The target was a transcriptional regulator from Pseudomonas.

Target sequence: MNGDDSPIEFRDREHISLFLSGSLEGGSIDDAAEAFGVVIRAYGVDKMARESRLSVEHLARSFGDRGDPDLSTVLAVMKVLDILLTTRVKDEREDD

Starting nanobody, numbered sequentially along the chain: EVQLVESGGGLVQAGGSLRLSCVASGITSNFNWAAWYRQPPGNERDWVATIYGELTFYADSVKGRFTVSRDNAKNTLYLQMNSLEPEDTATYYCWDRGNRIWGQGTLVTVSS

Predicted complex (target, then binder):
């Protein structure tokens, strides 16, 4: 019964972080929203809603088709996942 | 004409295995970001599994039993389904995020 409430293992969080980072690098809100939607479903939509203090409807609207999640919603989800949001300068290859 | 075609569905006894295939035609897809969904009779379409690069994600109901994979040389996405249960009965759809297209679905029926 309670196995679904277990914390995400570190390796699973690392995989989630790689997926979310990849979805964000393209600059497409559609890609980001879909990637977060997958992660939320893998985590458990009801569990995420409870732990983030967001409604199931808000999560579905934010991360569903044509979703446009605000930053506070994204940060609330990332806080539950225990994943940090950071920035980096985009690489420009110095040529040959 | 660009389309995805699923195959490999059928009738199987509980505890059995099936492998579904999804082949892109009319376009080359590497299935770098792709997924399987299923729609049980009379219900909404549910997420089953996603593949992104070398990463895979699964719904709790299929973890440990289903494996998503791809073969880029064959332009094909796979879903290996083991230890099938009657609750797995559904039409299975592939979703190619890269080209934003759905397949037409393949029916899987798991009998007791």
């Amino acid at each position: 019964m309670n196995g679904d409430d277990s914390p995400i293992e570190f390796r699973d969080r690392e995989h989630i972080s790689l997926f979310l980072s990849g979805s964000l690098e393209g600059g497409s809100i559609d890609d980001a929203a879909e990637a977060f939607g997958v992660v939320i479903r893998a985590y458990g939509v009801d569990k995420m809603a409870r732990e983030s203090r967001l409604s199931v409807e808000h999560l579905a609207r934010s991360f569903g088709d044509r979703g446009d999640p605000d930053l506070s919603t994204v940060l609330a989800v990332m806080k539950v996942l225990d994943i940090l949001l950071t920035t980096r300068v985009k690489d420009e290859r110095e040529d040959d | 004409e660009v389309q995805l075609v699923e195959s490999g569905g059928g009738l199987v006894q509980a505890g059995g295995s099936l492998r579904l295939s999804c082949v892109a035609s009319g376009i080359t897809s590497n299935f770098n970001w792709a997924a399987w969904y299923r729609q049980p009779p009379g219900n909404e379409r549910d997420w089953v599994a996603t593949i992104y690069g070398e990463l895979t994600f699964y719904a709790d109901s299929v973890k440990g039993r289903f494996t998503v994979s791809r073969d880029n040389a064959k332009n094909t996405l796979y879903l290996q389904m083991n230890s099938l249960e009657p609750e797995d009965t559904a039409t299975y759809y592939c979703w190619d995020r890269g080209n934003r297209i759905w397949g037409q679905g393949t029916l899987v029926t798991v009998s007791s």

All structures and binding effects here are model predictions, and experiments might show something different.

The first variant combined Y52F and L55Y in the binder's CDR2, where Tyr52 touched target Phe19 and Gly22, and Leu55 touched target His15 and Phe19. The predicted outcome was a large decline in binding. No reliable pose emerged, and the effects of the lost hydroxyl and the added ring could not be separated.

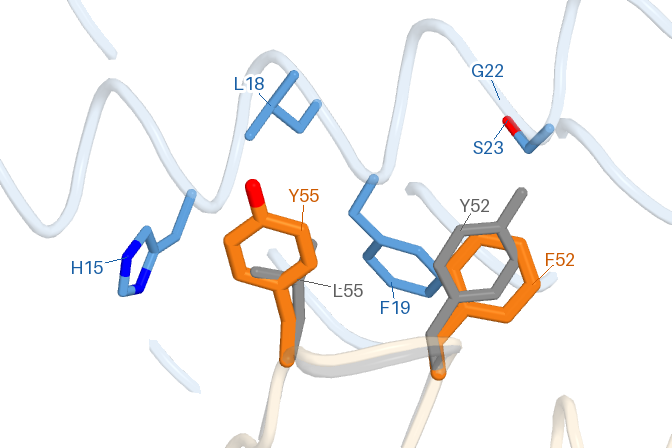
Y52F and L55Y overlaid on the earlier pose near target His15, Phe19 and Gly22, with old side chains gray, new ones orange and target residues blue. In every panel, a dashed line is a polar contact in that particular model; the text follows the consensus of the predictions, so the two can differ.

L55N replaced the same leucine with a polar amide. Relative to the baseline, still the starting design, it greatly weakened the predicted association. The binder could not be placed with confidence, suggesting that the patch around target His15 and Phe19 needed a nonpolar partner.

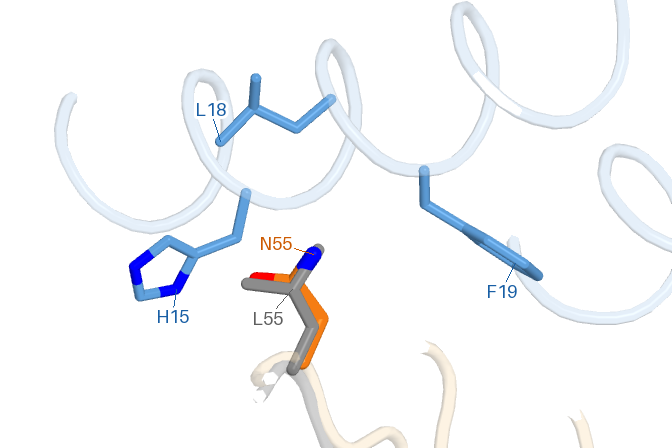
L55N near target His15, Leu18 and Phe19.

T28I changed a CDR1 residue with no persistent target contact, while W95Y changed a CDR3 tryptophan hydrogen-bonded to target Glu34. The variant was classed as affinity-enhancing in the prediction, and both substitutions entered the baseline. Neither new residue touched the target consistently, so the contacts did not explain the gain, and neither substitution could be credited alone.

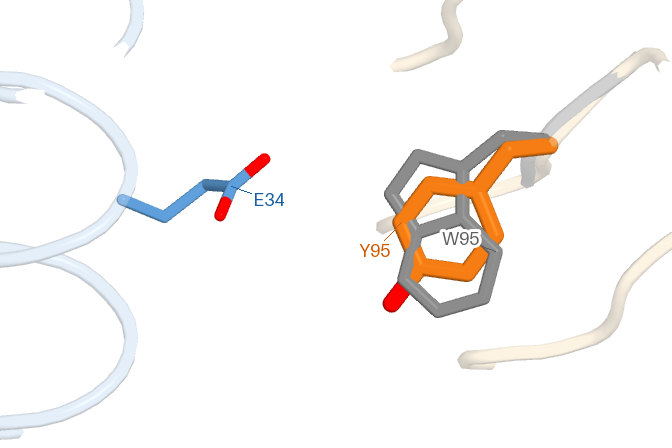
W95Y near target Glu34.

L55D put a carboxylate where the leucine now lay against target His15, Leu18 and Phe19. It seemed to hurt predicted binding. Asp55 touched and hydrogen-bonded to His15, and binder Arg100 gained a salt bridge to target Asp30, but position 55 lost Leu18 and Phe19. The polar gains apparently did not repay the lost hydrophobic contact.

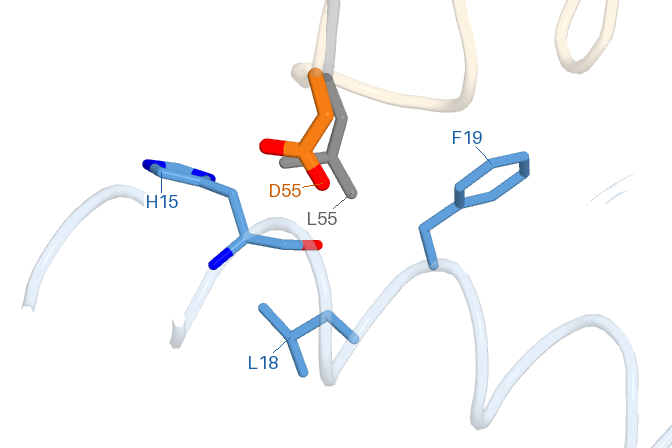
L55D beside target His15, Leu18 and Phe19.

T50I and R100K altered the binder's Thr50, which touched target Val38, and Arg100, which formed a salt bridge with target Asp31. Predicted affinity was far lower than the baseline's. Without a dependable pose, it was unclear whether the larger isoleucine, the change of cationic group or both were responsible.

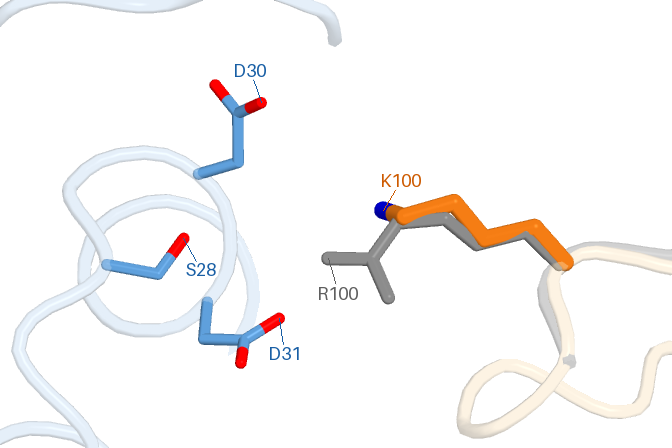
R100K overlaid on the earlier pose near target Ser28, Asp30 and Asp31.

R97T shortened a CDR3 arginine that hydrogen-bonded to the backbone of target Asp30, formed a salt bridge with Asp31 and leaned on Glu34. The modelled interface was plausibly less stable afterward. Thr97 kept only Glu34, binder Arg100 took over the backbone bond, and binder Trp33 lost target Ser23. A short, neutral side chain probably served this acidic patch poorly.

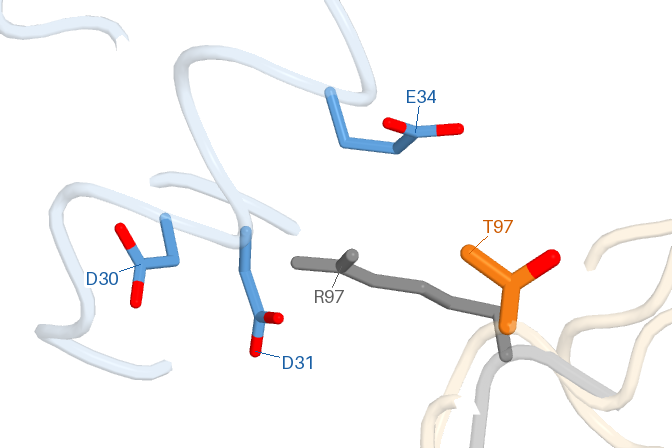
R97T beside target Asp30, Asp31 and Glu34.

R97K kept a positive charge facing the same acidic residues. The result was a decline in predicted binding. Lys97 formed salt bridges with target Asp30, Asp31 and Glu34, and binder Arg100 added one to Asp30, but the bond from position 97 to the Asp30 backbone disappeared. Charge alone was apparently insufficient; arginine's flat guanidinium group, with its hydrogen-bonding geometry, may have fitted better.

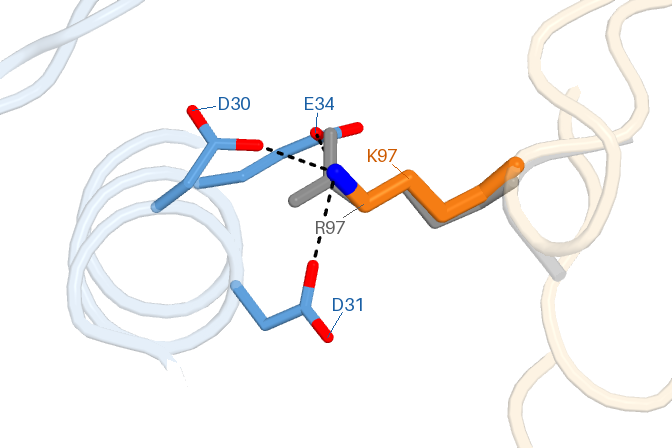
R97K beside target Asp30, Asp31 and Glu34.

L55I moved the branch point of the side chain facing target His15, Leu18 and Phe19. It strengthened the predicted association and was carried into the baseline. Ile55 kept His15 and Leu18 but gave up Phe19, while binder Phe57 newly reached target Val39. Isoleucine preserved the hydrophobic character, and its shape may have let CDR2 settle more closely.

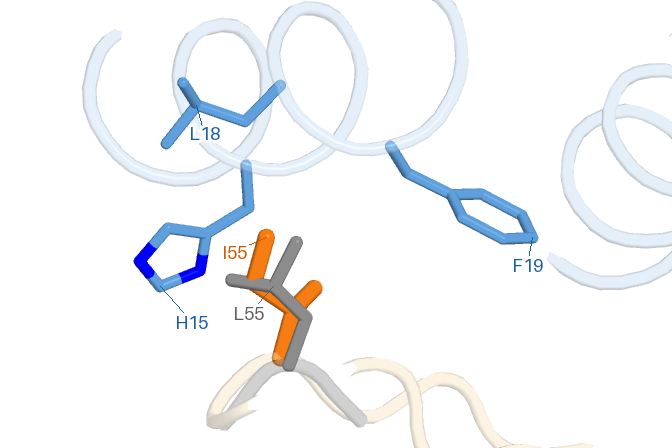
L55I beside target His15, Leu18 and Phe19.

I55N and F57W were then combined in CDR2. Ile55 had touched target His15 and Leu18, and Phe57 had nestled among target Ile16, Phe19, Val38, Val39 and Ala42. The prediction classed the pair as strongly affinity-reducing. No trustworthy pose was obtained. Asparagine at 55 had already been damaging alone, but the tryptophan's share could not be judged from this variant.

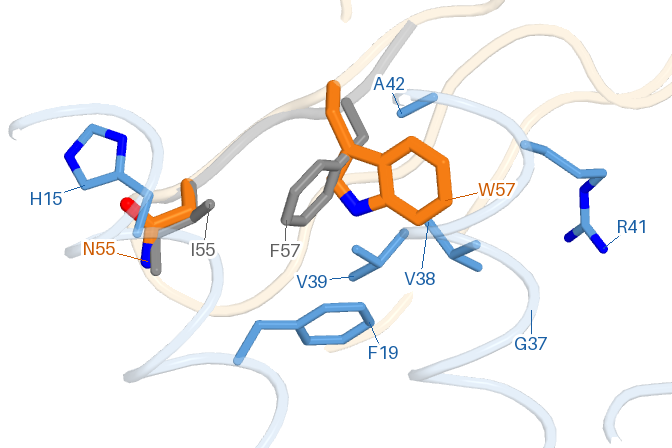
F57W and I55N overlaid on the earlier pose near target His15, Phe19, Val38, Val39 and Ala42.

I55K placed a long, positive side chain at the contact with target His15 and Leu18. It seemed to hurt predicted binding badly. The pose was uncertain, but the result matched those for asparagine and aspartate: polar groups of any charge appeared to suit this spot poorly.

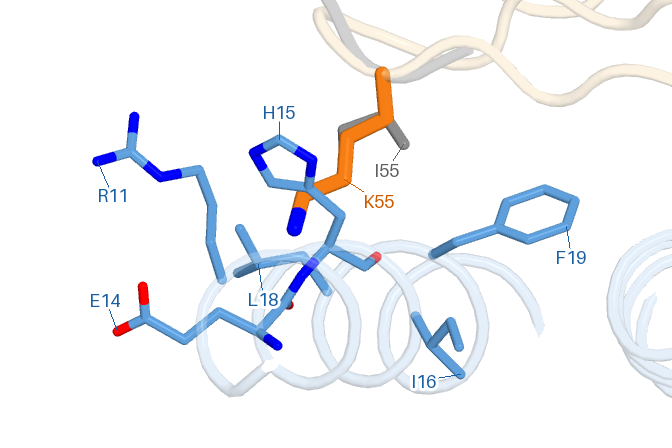
I55K overlaid on the earlier pose near target Glu14, His15, Leu18 and Phe19.

F57W, alone this time, enlarged the ring in the target's hydrophobic patch between Ile16 and Val39. Predicted affinity fell far below the baseline's. Trp57 kept target Ile16, Phe19 and Val38 and reached His15, but lost Val39 and Ala42. The indole was probably too bulky to sit as the phenyl ring had.

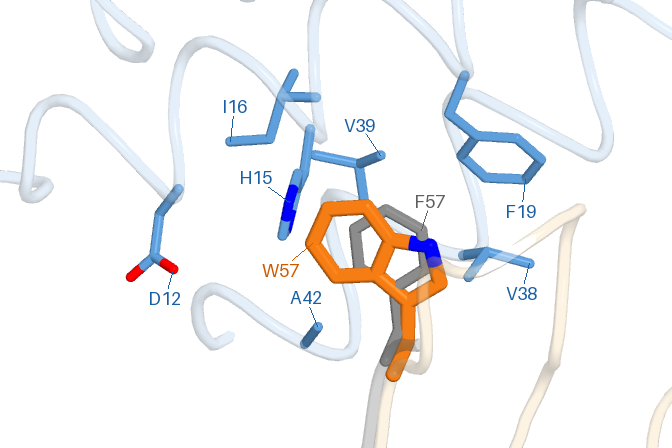
F57W among target His15, Ile16, Phe19, Val38, Val39 and Ala42.

F57L removed the ring from that patch, and the accompanying Y58F changed a binder tyrosine that only grazed target Ala42. The modelled interface was plausibly much less stable. Leu57 retained only target Phe19, and Phe58 still just brushed Ala42. Binder Thr50 lost target Val38, while binder Tyr52 gained target Gly22. Leucine likely underfilled the site, although Y58F could also have contributed.

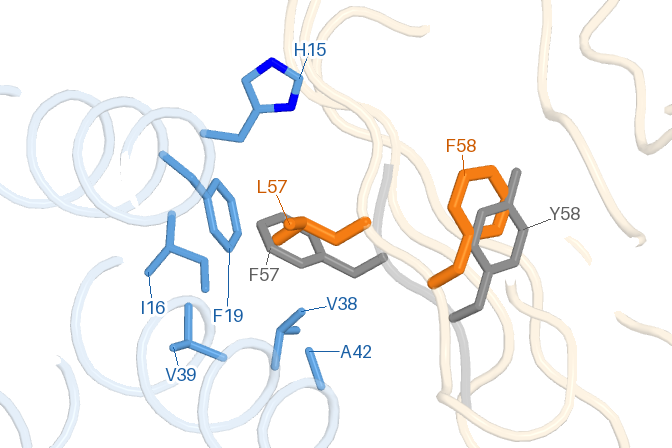
F57L and Y58F near target Ile16, Phe19, Val38, Val39 and Ala42.

W33K replaced the CDR1 tryptophan spanning target Phe19, Ser23, Asp31, Glu34 and Ala35, while R100L replaced the binder arginine paired with Asp31. The predicted outcome was a steep decline, with no well-defined pose. Losing a broad aromatic surface, a salt bridge or both could have accounted for it.

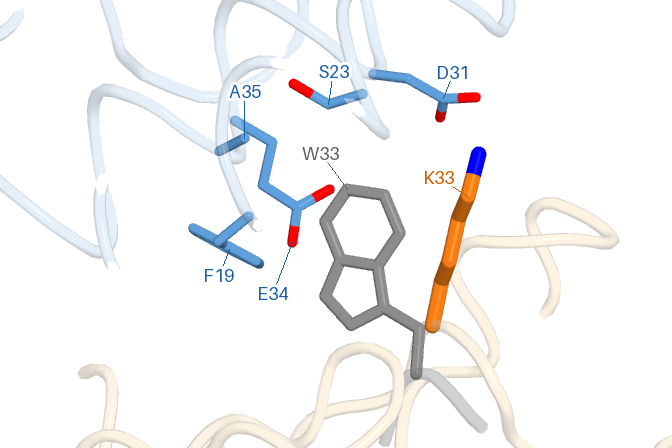
W33K near target Phe19, Ser23, Asp31, Glu34 and Ala35.

I55Y and R97N changed the binder's contacts with target His15 and Leu18 and with the acidic Asp30, Asp31 and Glu34. Together they greatly weakened the predicted association, and the binder's placement became unreliable. Replacing Arg97 had been costly before, whereas tyrosine at 55 had appeared only in pairs, leaving its own effect unknown.

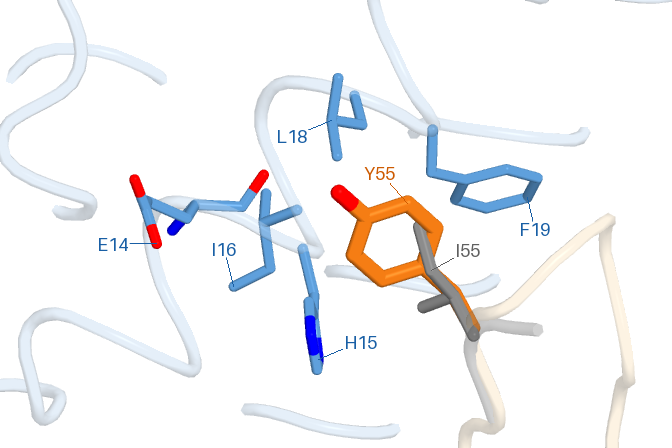
I55Y overlaid on the earlier pose near target His15, Leu18 and Phe19.

T50I and Y52F each removed a binder hydroxyl, at the contacts with target Val38 and Phe19 respectively. This variant was predicted to be strongly affinity-reducing. Both contacts persisted, and binder Asp46 gained a salt bridge to target Arg41. However, binder Trp33 lost target Glu34 and Ala35, and binder Trp47 lost target Ala42. The pair may have nudged these tryptophans away from the target helix.

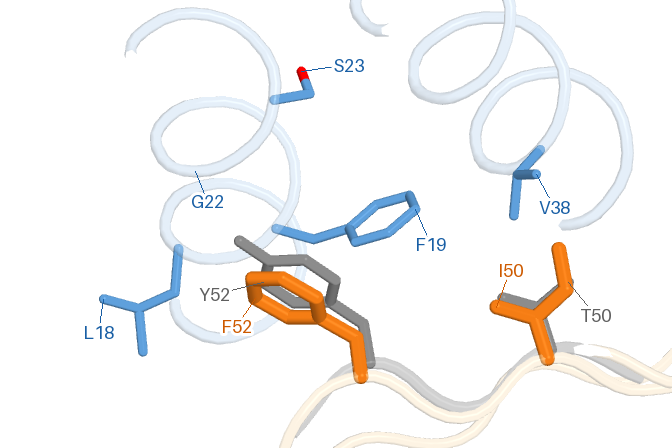
Y52F and T50I near target Phe19, Gly22 and Val38.

R97Y put an aromatic ring in place of the arginine that engaged target Asp30, Asp31 and Glu34. It appeared to hurt predicted binding severely, leaving no credible pose. Tyrosine lacked the charge and was probably too rigid and bulky to reproduce arginine's interactions.

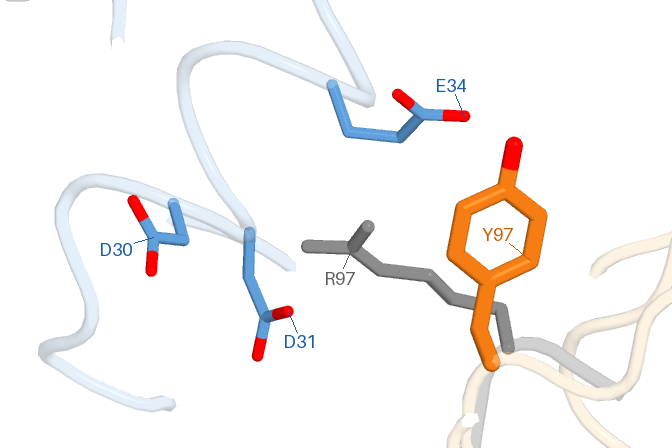
R97Y overlaid on the earlier pose near target Asp30, Asp31 and Glu34.

F57M and R97L replaced both the binder's ring in the hydrophobic patch and its arginine at the acidic patch. Predicted affinity was far lower than the baseline's. The binder adopted a different pose, with Met57 against target Phe19, Asp31, Glu34 and Ala35, and Leu97 against target His15. Changing both anchors may have removed what held the original orientation.

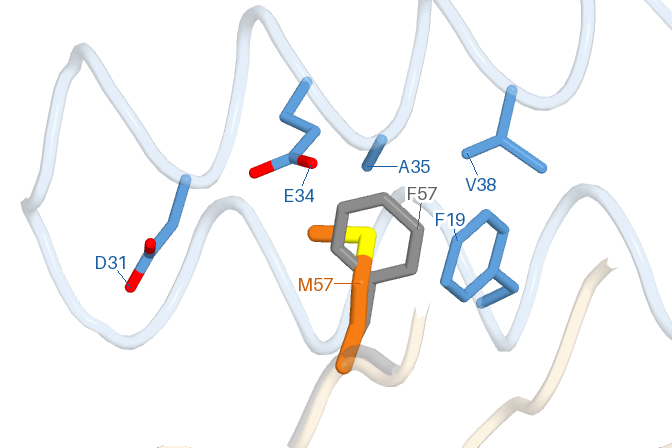
F57M near target Phe19, Asp31, Glu34 and Ala35, with the old binder overlaid on the new pose.

The best design overall carried T28I, W95Y and L55I. It had a confidently modelled interface and was predicted to bind far better than the starting nanobody.

Final sequence: EVQLVESGGGLVQAGGSLRLSCVASGIISNFNWAAWYRQPPGNERDWVATIYGEITFYADSVKGRFTVSRDNAKNTLYLQMNSLEPEDTATYYCYDRGNRIWGQGTLVTVSS

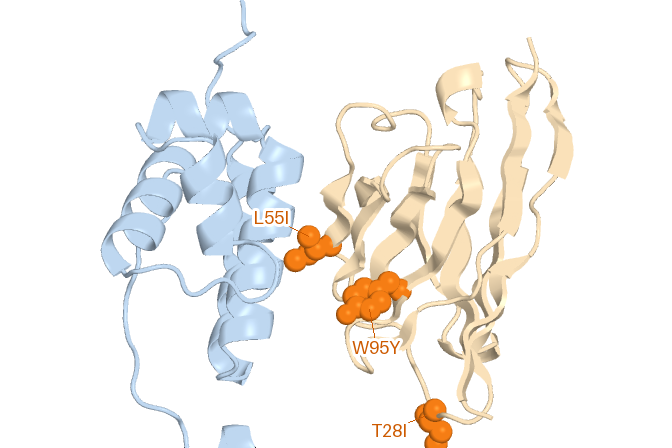
The final complex, with the target pale blue, the binder pale orange and side chains that differ from the start as orange spheres.

For this target, the predictions favored close-fitting hydrophobic side chains against its helices, together with arginine at its acidic patch. Binder position 55 preferred a branched aliphatic residue, isoleucine over leucine, against target His15 and Leu18. Position 57 did best with phenylalanine among target Ile16, Phe19, Val38, Val39 and Ala42. Position 97 preferred arginine, bonded to target Asp31 and the Asp30 backbone. Ile28 and Tyr95 were favored as a pair, without steady target contact.

The rest of the modelled interface rested on binder Trp33 across target Phe19, Ser23, Asp31, Glu34 and Ala35, on framework Trp47 against Val38, Arg41 and Ala42, and on Thr50, Tyr52 and Arg100 against Val38, Phe19 and Asp31 respectively. Trp47 was never varied and the others changed only in pairs, so keeping them was the cautious choice.

The predictions argued against polar or charged residues at 55, a larger ring and probably nonaromatic residues at 57, and every replacement tried for Arg97, even lysine. Extra salt bridges or hydrogen bonds did not rescue variants that had lost these well-fitted contacts.